# Redesigning an antibody against a LuxR-related regulator

The target is a LuxR C-terminal-related transcriptional regulator from Kitasatospora.

Target sequence: MTAVDDALGDLRTSASRIGSLSDRQEEVLHLLVLDLSNQQVADHLGITERTVKAHVAALMDRLGVHSRLRLAMVALYHRMTTVPADNGHDANDRLDS

Starting antibody Fv (VH and VL, each numbered sequentially): VH: QVQLVQSGAEVKKPGSSVKVSCKASGGSSSNSILSWVRQAPGQGLEWMGWIARLVGMANYAQKFQGRVIITADESSNTAYMELNSLKSEDTAVYYCAKLELLKDSSGKPSVAYALDIWGQGTMVTVSS VL: DIVLTQTPLSLPVSLGDQASISCRSSQSVSYSNGNTYLHWYLQKPGQSPKLLIYKVSNRASGVPDRFSGSGSGTDFTLKISRVEAEDLGVYFCSQESYSFISTFGAGTKLELK

All structures and outcomes here are computed rather than measured, and each change in binding reflects how a structure prediction model judges that variant's interface.

## Trial 1: VH L54F/L101P/V111I/Y113F

In CDR-H2, VH L54 rests against target L69. In CDR-H3, VH L101 touches target L36, VH V111 meets target L31, L34 and H44, and VH Y113 hydrogen-bonds to target R79.

The modelled interface improves, and all four replacements carry forward. VH F54 reaches target D35 and A72 as well as L69. VH P101 now covers target L31, L34 and H44, while VH I111 keeps only target L31. VH F113 trades the hydrogen bond for contact with target H30 and L34, and VH I33 also settles against that leucine. Better nonpolar packing is a plausible cause, though no single replacement can take the credit.

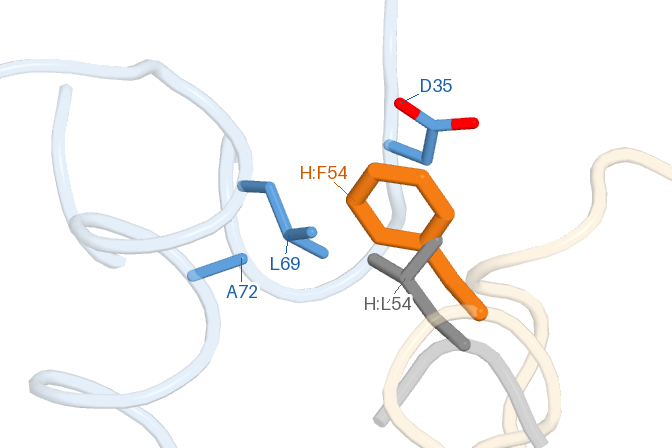
VH L54F, with the old side chain in gray, the new one in orange and target D35, L69 and A72 in blue. Each close-up shows one of several predicted models, with close polar atoms joined by dashes; the description keeps to bonds found in a majority of the models.

## Trial 2: VH K103R

VH K103, in CDR-H3, hydrogen-bonds to the backbone of target D43 and leans on target H44.

Computed binding holds roughly steady, so lysine stays. Arginine keeps the positive charge and the histidine contact but loses the hydrogen bond, which suggests that this bond contributes little.

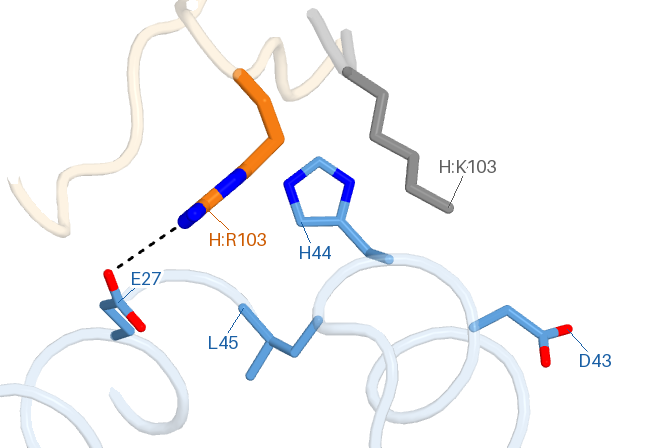
VH K103R beside target E27, D43, H44 and L45.

## Trial 3: VH F113L

The ring of VH F113 lies against target H30 and L34.

With leucine there, the variant underperforms the best design so far in silico and is dropped. The new side chain only grazes target L34 and R79. Hydrophobicity alone seems insufficient: a broad ring probably covers surface that a smaller, branched side chain cannot.

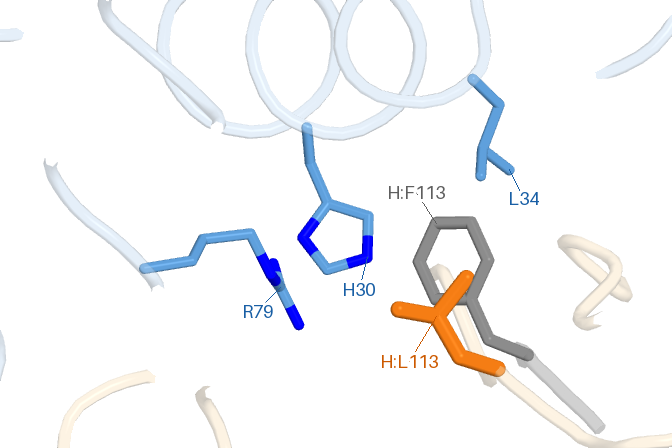
VH F113L with target H30, L34 and R79.

## Trial 4: VH F54I and VL S30R/S32R

VH F54 contacts target D35, L69 and A72. In CDR-L1, VL S30 brushes target N87, and VL S32 brushes target H89 and D90.

The result is a predicted loss, and nothing is kept. VH I54 no longer reaches target L69, the arginines only skim the target's C-terminal stretch, and VL Y98 loses a hydrogen bond to target H78. Either chain's changes could be responsible.

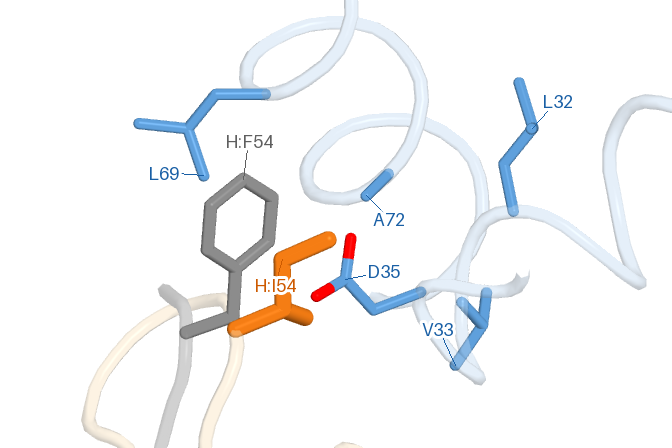
VH F54I among target L32, V33, D35, L69 and A72.

## Trial 5: VL S28L/Y98S/S99K/F100V

In CDR-L3, VL Y98 lies against target H78 and R79, hydrogen-bonding to the first and, through its own backbone, to the second. VL F100 touches target V33, L76 and R79. VL S99 grazes target R79 and M80, as VL S28 in CDR-L1 does target N87.

Computed binding goes down sharply, and the set is discarded. The model cannot place the antibody reliably, so there are no new contacts to read. Removing two well-packed rings at once is a likely cause.

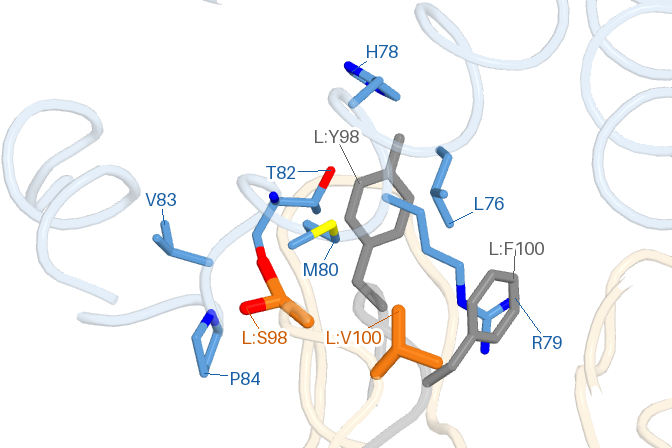
VL Y98S/F100V near target L76, H78, R79 and M80.

## Trial 6: VH M57V/L102Y and VL F100L

VH M57 in CDR-H2 lies across target L76 and M80, and VH L102 in CDR-H3 just reaches target H44. VL F100 sits against target V33, L76 and R79.

By the model, this variant is far less likely to bind, and it is set aside. No dependable arrangement of the complex emerges. Trimming two side chains around target L76 may loosen that patch, although the added tyrosine could also contribute.

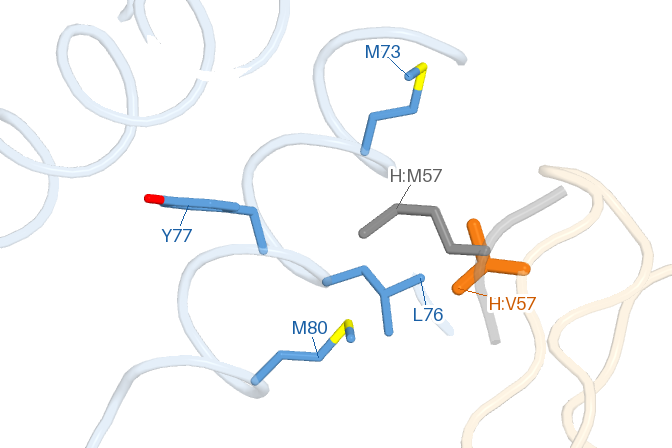
VH M57V with target M73, L76, Y77 and M80.

## Trial 7: VH L99D

VH L99, at the base of CDR-H3, makes only glancing contact with target L34.

Aspartate brings a large predicted loss, so leucine remains. The complex is too uncertain for contacts to explain why. One possibility is that a charge is costly in these nonpolar surroundings, where it would give up water without finding a partner.

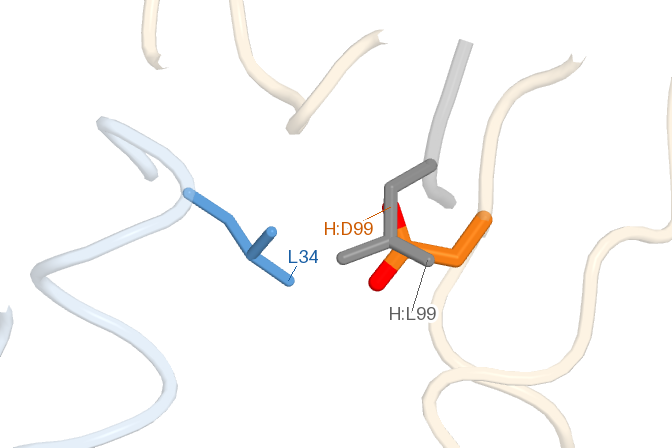
VH L99D next to target L34.

## Trial 8: VH S32G

VH S32, in CDR-H1, lightly touches target L34.

Computed binding goes up, and glycine joins the best design so far. It makes only faint contact with target L34 and D35, which hardly explains the gain. Having no side chain, it may let the loop sit more comfortably against the target.

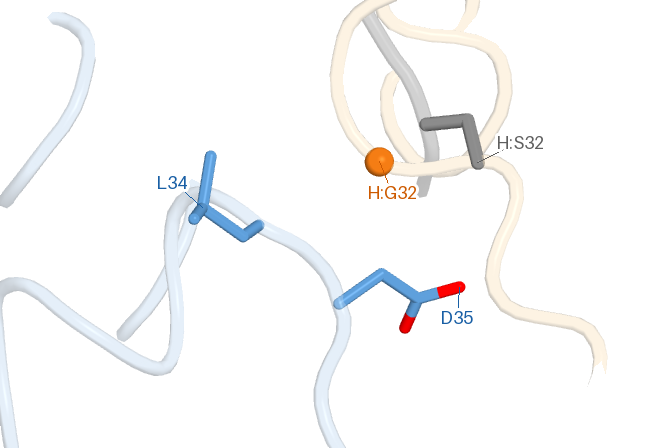
VH S32G alongside target L34 and D35.

## Trial 9: VH S30T/F54R/F113L

VH S30 in CDR-H1 skims target L34. VH F54 now rests on target V33, D35 and A72, and VH F113 on target H30 and L34.

The modelled interface deteriorates, and none of the three is retained. VH R54 forms a salt bridge with target D35 but gives up the nonpolar neighbours, while VH V55 picks up target A72 and L76. VH T30 has no lasting contact, and VH L113 again only grazes the target. Since F113L is unfavorable alone, the arginine's own effect is unclear.

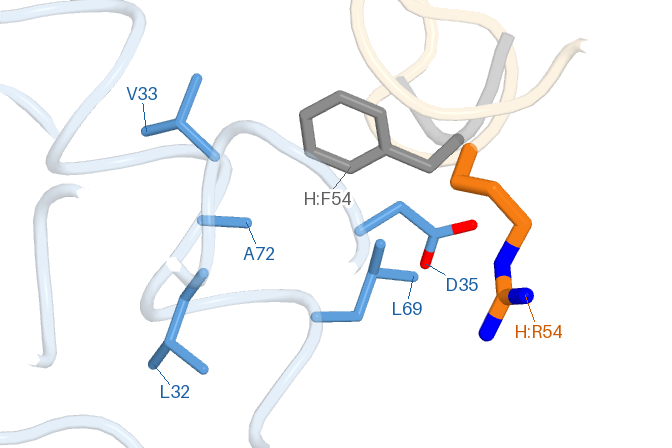
VH F54R with target L32, V33, D35, L69 and A72.

## Trial 10: VL Y37A/Y98L/S99T

VL Y98 lies against target H78, R79 and T82, with its backbone hydrogen-bonded to that arginine. VL Y37 in CDR-L1 brushes target R79, and VL S99 brushes target R79 and M80.

This combination heavily underperforms in silico and is dropped. VL L98 exchanges the tyrosine's contacts for target P84, VL T99 meets target M80, and VL A37 has no stable partner. VH I33 also leaves target L34. The missing ring at VL position 98 is the leading suspect.

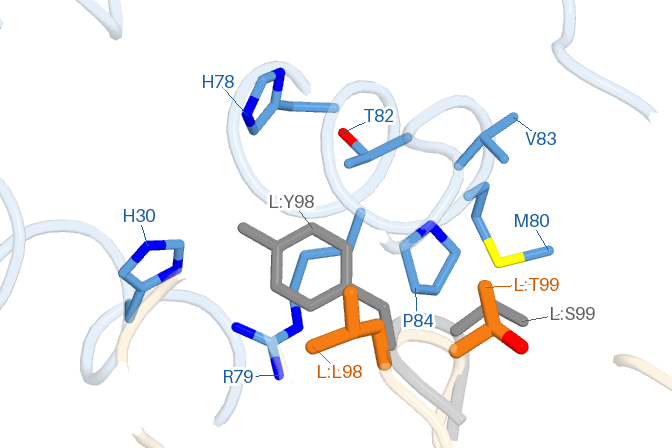
VL Y98L/S99T near target H78, R79, M80, T82 and P84.

## Trial 11: VH S28G/I33L and VL Y98E

In CDR-H1, VH S28 grazes target Q40 and VH I33 presses on target L34. VL Y98 holds target H78, R79 and T82.

Computed binding falls steeply, so the best design so far stands. VH G28 loses its faint contact, VH L33 still meets target L34, and VH P101 gains target L36. VL E98 scarcely reaches target R79, suggesting that an opposite charge is a poor substitute for a ring here, although the VH replacements may also matter.

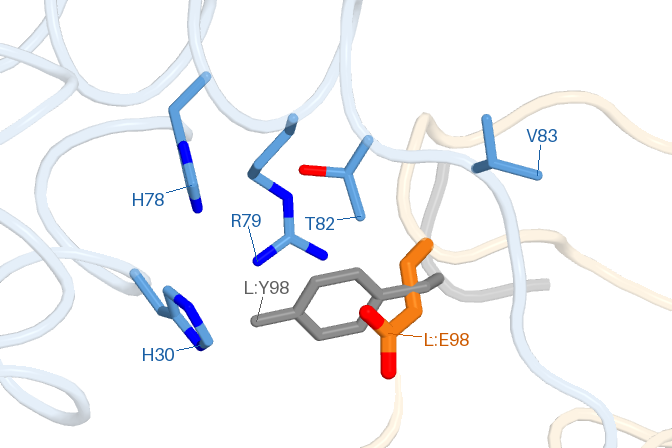
VL Y98E with target H30, H78, R79, T82 and V83.

## Trial 12: VL Y98H

This time VL Y98, which touches target H78, R79 and T82, is replaced alone.

The variant is less likely to bind, by the model, and tyrosine stays. Histidine preserves the packing and backbone hydrogen bond with target R79 but loses the other two partners. A new backbone-to-backbone hydrogen bond between VH G32 and target L34 does not compensate. Tyrosine's longer reach appears to count.

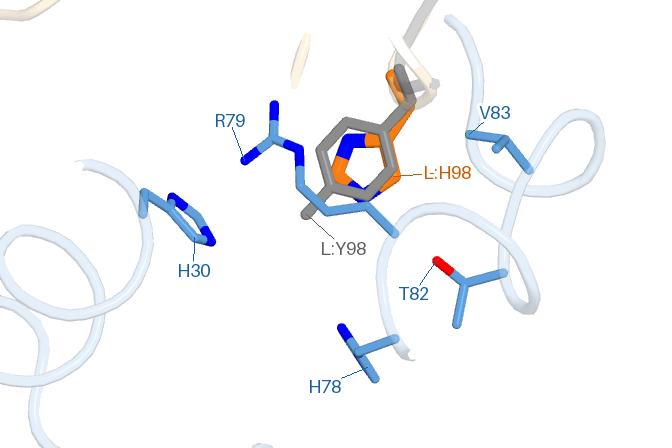
VL Y98H beside target H30, H78, R79, T82 and V83.

## Trial 13: VL F100V

VL F100 spans target V33, L76 and R79, bridging two helical segments.

The modelled interface deteriorates severely, and valine is rejected. It finds no consistent contact. The other chain shifts too: VH F113 gains target V33 and R79, VH I111 trades target E27 for H30, and VH I33 loses target L34. Valine is probably too short to fill the space the ring occupies.

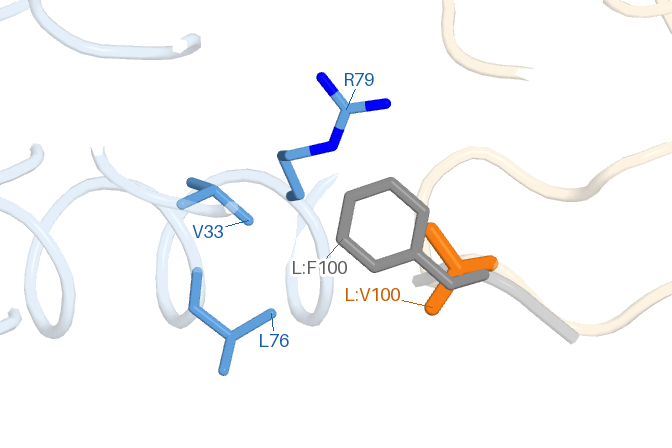
VL F100V with target V33, L76 and R79.

## Trial 14: VH N31Q and VL Y37N/E96L

Neither VH N31 in CDR-H1 nor VL E96 in CDR-L3 touches the target consistently, and VL Y37 only brushes target R79.

Together the replacements give a predicted gain, and all three carry forward. VH Q31 grazes target D35, the new VL residues have no stable target partner, and VH L99 now sits firmly against target L34. Direct contacts explain little, so the benefit may come from how the loops are supported.

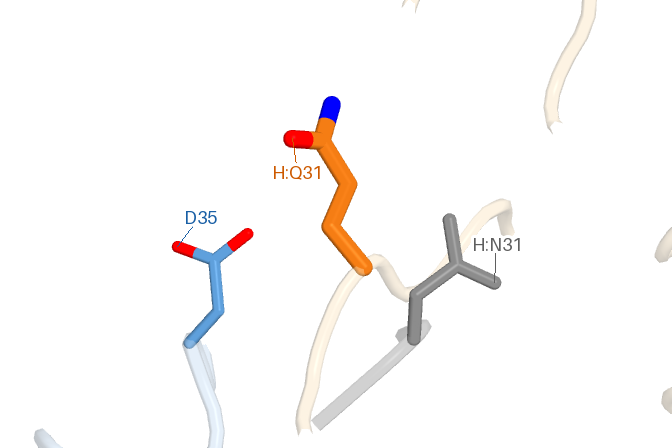
VH N31Q next to target D35.

## Trial 15: VH P101A/L102K/I111N/F113W

Within CDR-H3, VH P101 covers target L31, L34 and H44, and VH L102 skims that histidine. VH I111 meets target E27 and L31, while VH F113 meets target L34.

Computed binding is about unchanged, and the set is not adopted. VH A101 and K102 touch only lightly, VH N111 disengages, and VH I33 loses target L34. However, VH W113 spreads over target H30, L31 and L34, and VH P109 gains target L45. The larger ring may offset packing lost elsewhere.

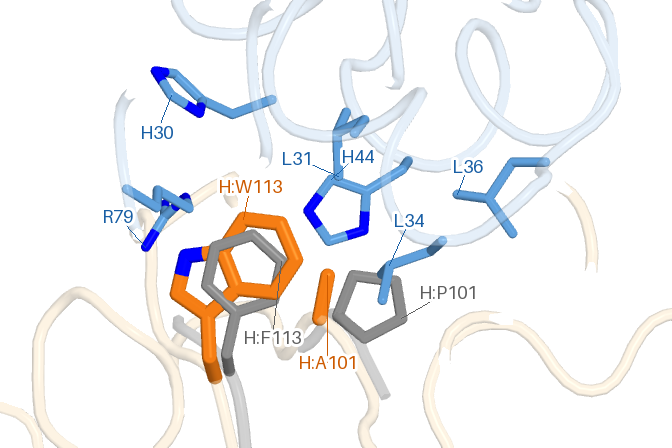
VH P101A/F113W among target H30, L31, L34, L36, H44 and R79.

## Trial 16: VL F100P

VL F100 still lies against target V33, L76 and R79.

Proline makes the antibody much less likely to bind, by the model, so phenylalanine remains. VL P100 only just reaches target L76, although VH P101 gains target L36. As with valine, a compact side chain probably leaves a gap, and proline may also constrain the loop.

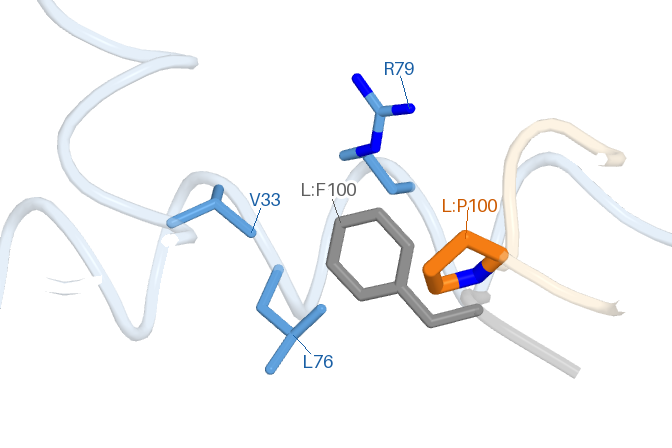
VL F100P beside target V33, L76 and R79.

## Trial 17: VH L34V/L102F/F113Y

VH L34, in CDR-H1, has no regular contact with the target. VH L102 grazes target H44, and VH F113 rests on the target's own L34.

In silico, the variant roughly matches the best design so far, which stays in place. VH V34 and F102 remain peripheral. VH Y113 lies against target L34 and R79 and hydrogen-bonds to both that arginine and the backbone of target H30. Those bonds may merely repay the cost of taking a hydroxyl out of water.

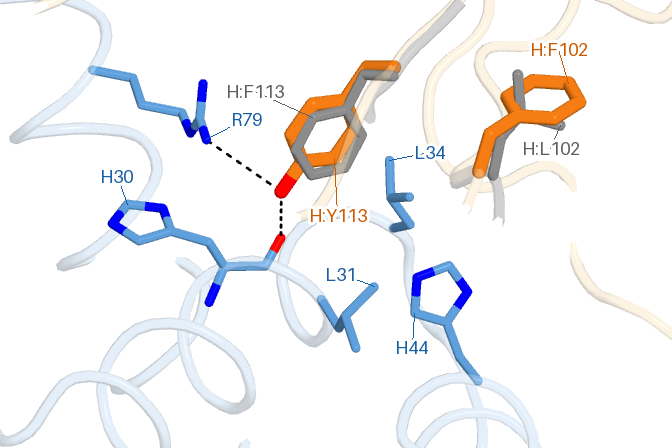
VH L102F/F113Y with target H30, L31, L34, H44 and R79.

## Trial 18: VH I111V

VH I111 touches target E27 and L31, and this replacement restores the starting residue.

The modelled interface is essentially level, and isoleucine is kept. Valine holds both contacts, while VH P109 gains target D23. Isoleucine's extra carbon seems dispensable.

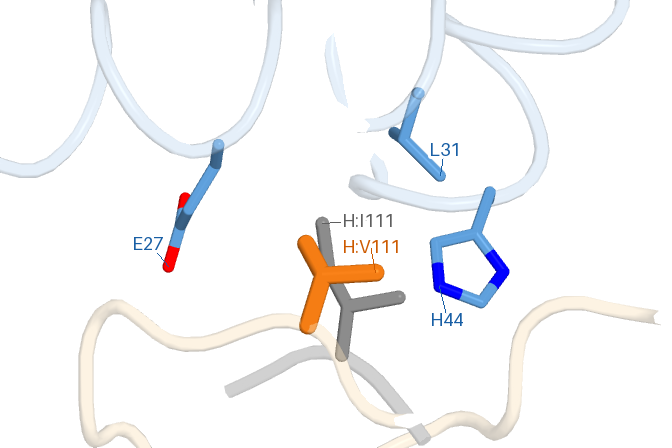
VH I111V near target E27, L31 and H44.

## What this target wants from a binder

The best design overall comes from trial 14 and carries VH N31Q/S32G/L54F/L101P/V111I/Y113F and VL Y37N/E96L. By the model, it is far more likely to bind than the starting antibody, and its interface is predicted with confidence.

Final sequence: VH: QVQLVQSGAEVKKPGSSVKVSCKASGGSSSQGILSWVRQAPGQGLEWMGWIARFVGMANYAQKFQGRVIITADESSNTAYMELNSLKSEDTAVYYCAKLEPLKDSSGKPSIAFALDIWGQGTMVTVSS VL: DIVLTQTPLSLPVSLGDQASISCRSSQSVSYSNGNTNLHWYLQKPGQSPKLLIYKVSNRASGVPDRFSGSGSGTDFTLKISRVEAEDLGVYFCSQLSYSFISTFGAGTKLELK

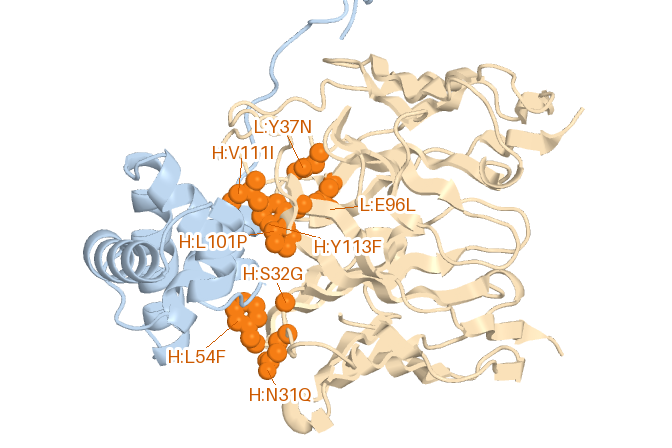
The final complex, with the target in pale blue, the binder in pale orange and side chains that differ from the start as orange spheres.

The predictions most clearly favor two aromatic residues in CDR-L3: tyrosine at VL 98, against target H78, R79 and T82, and phenylalanine at VL 100, against target V33, L76 and R79. Every variant that replaces either has lower computed binding.

They also favor a nonpolar cluster around target L31 and L34, built from VH I33, L99, P101, I111 and F113. VH 113 appears to need a ring, with tyrosine and tryptophan tolerated in the combinations tried, while VH 111 accepts valine. Glycine is preferred to serine nearby at VH 32. In CDR-H2, VH W50, F54, V55 and M57 cover the target's hydrophobic surface from L69 to M80, though none is tested alone.

The changes to avoid, by the model, are shrinking the rings at VL 98, VL 100 or VH 113 and placing aspartate at VH 99. Variants that add a salt bridge or hydrogen bonds show no net predicted gain, so the predictions favor preserving broad aromatic and nonpolar packing first.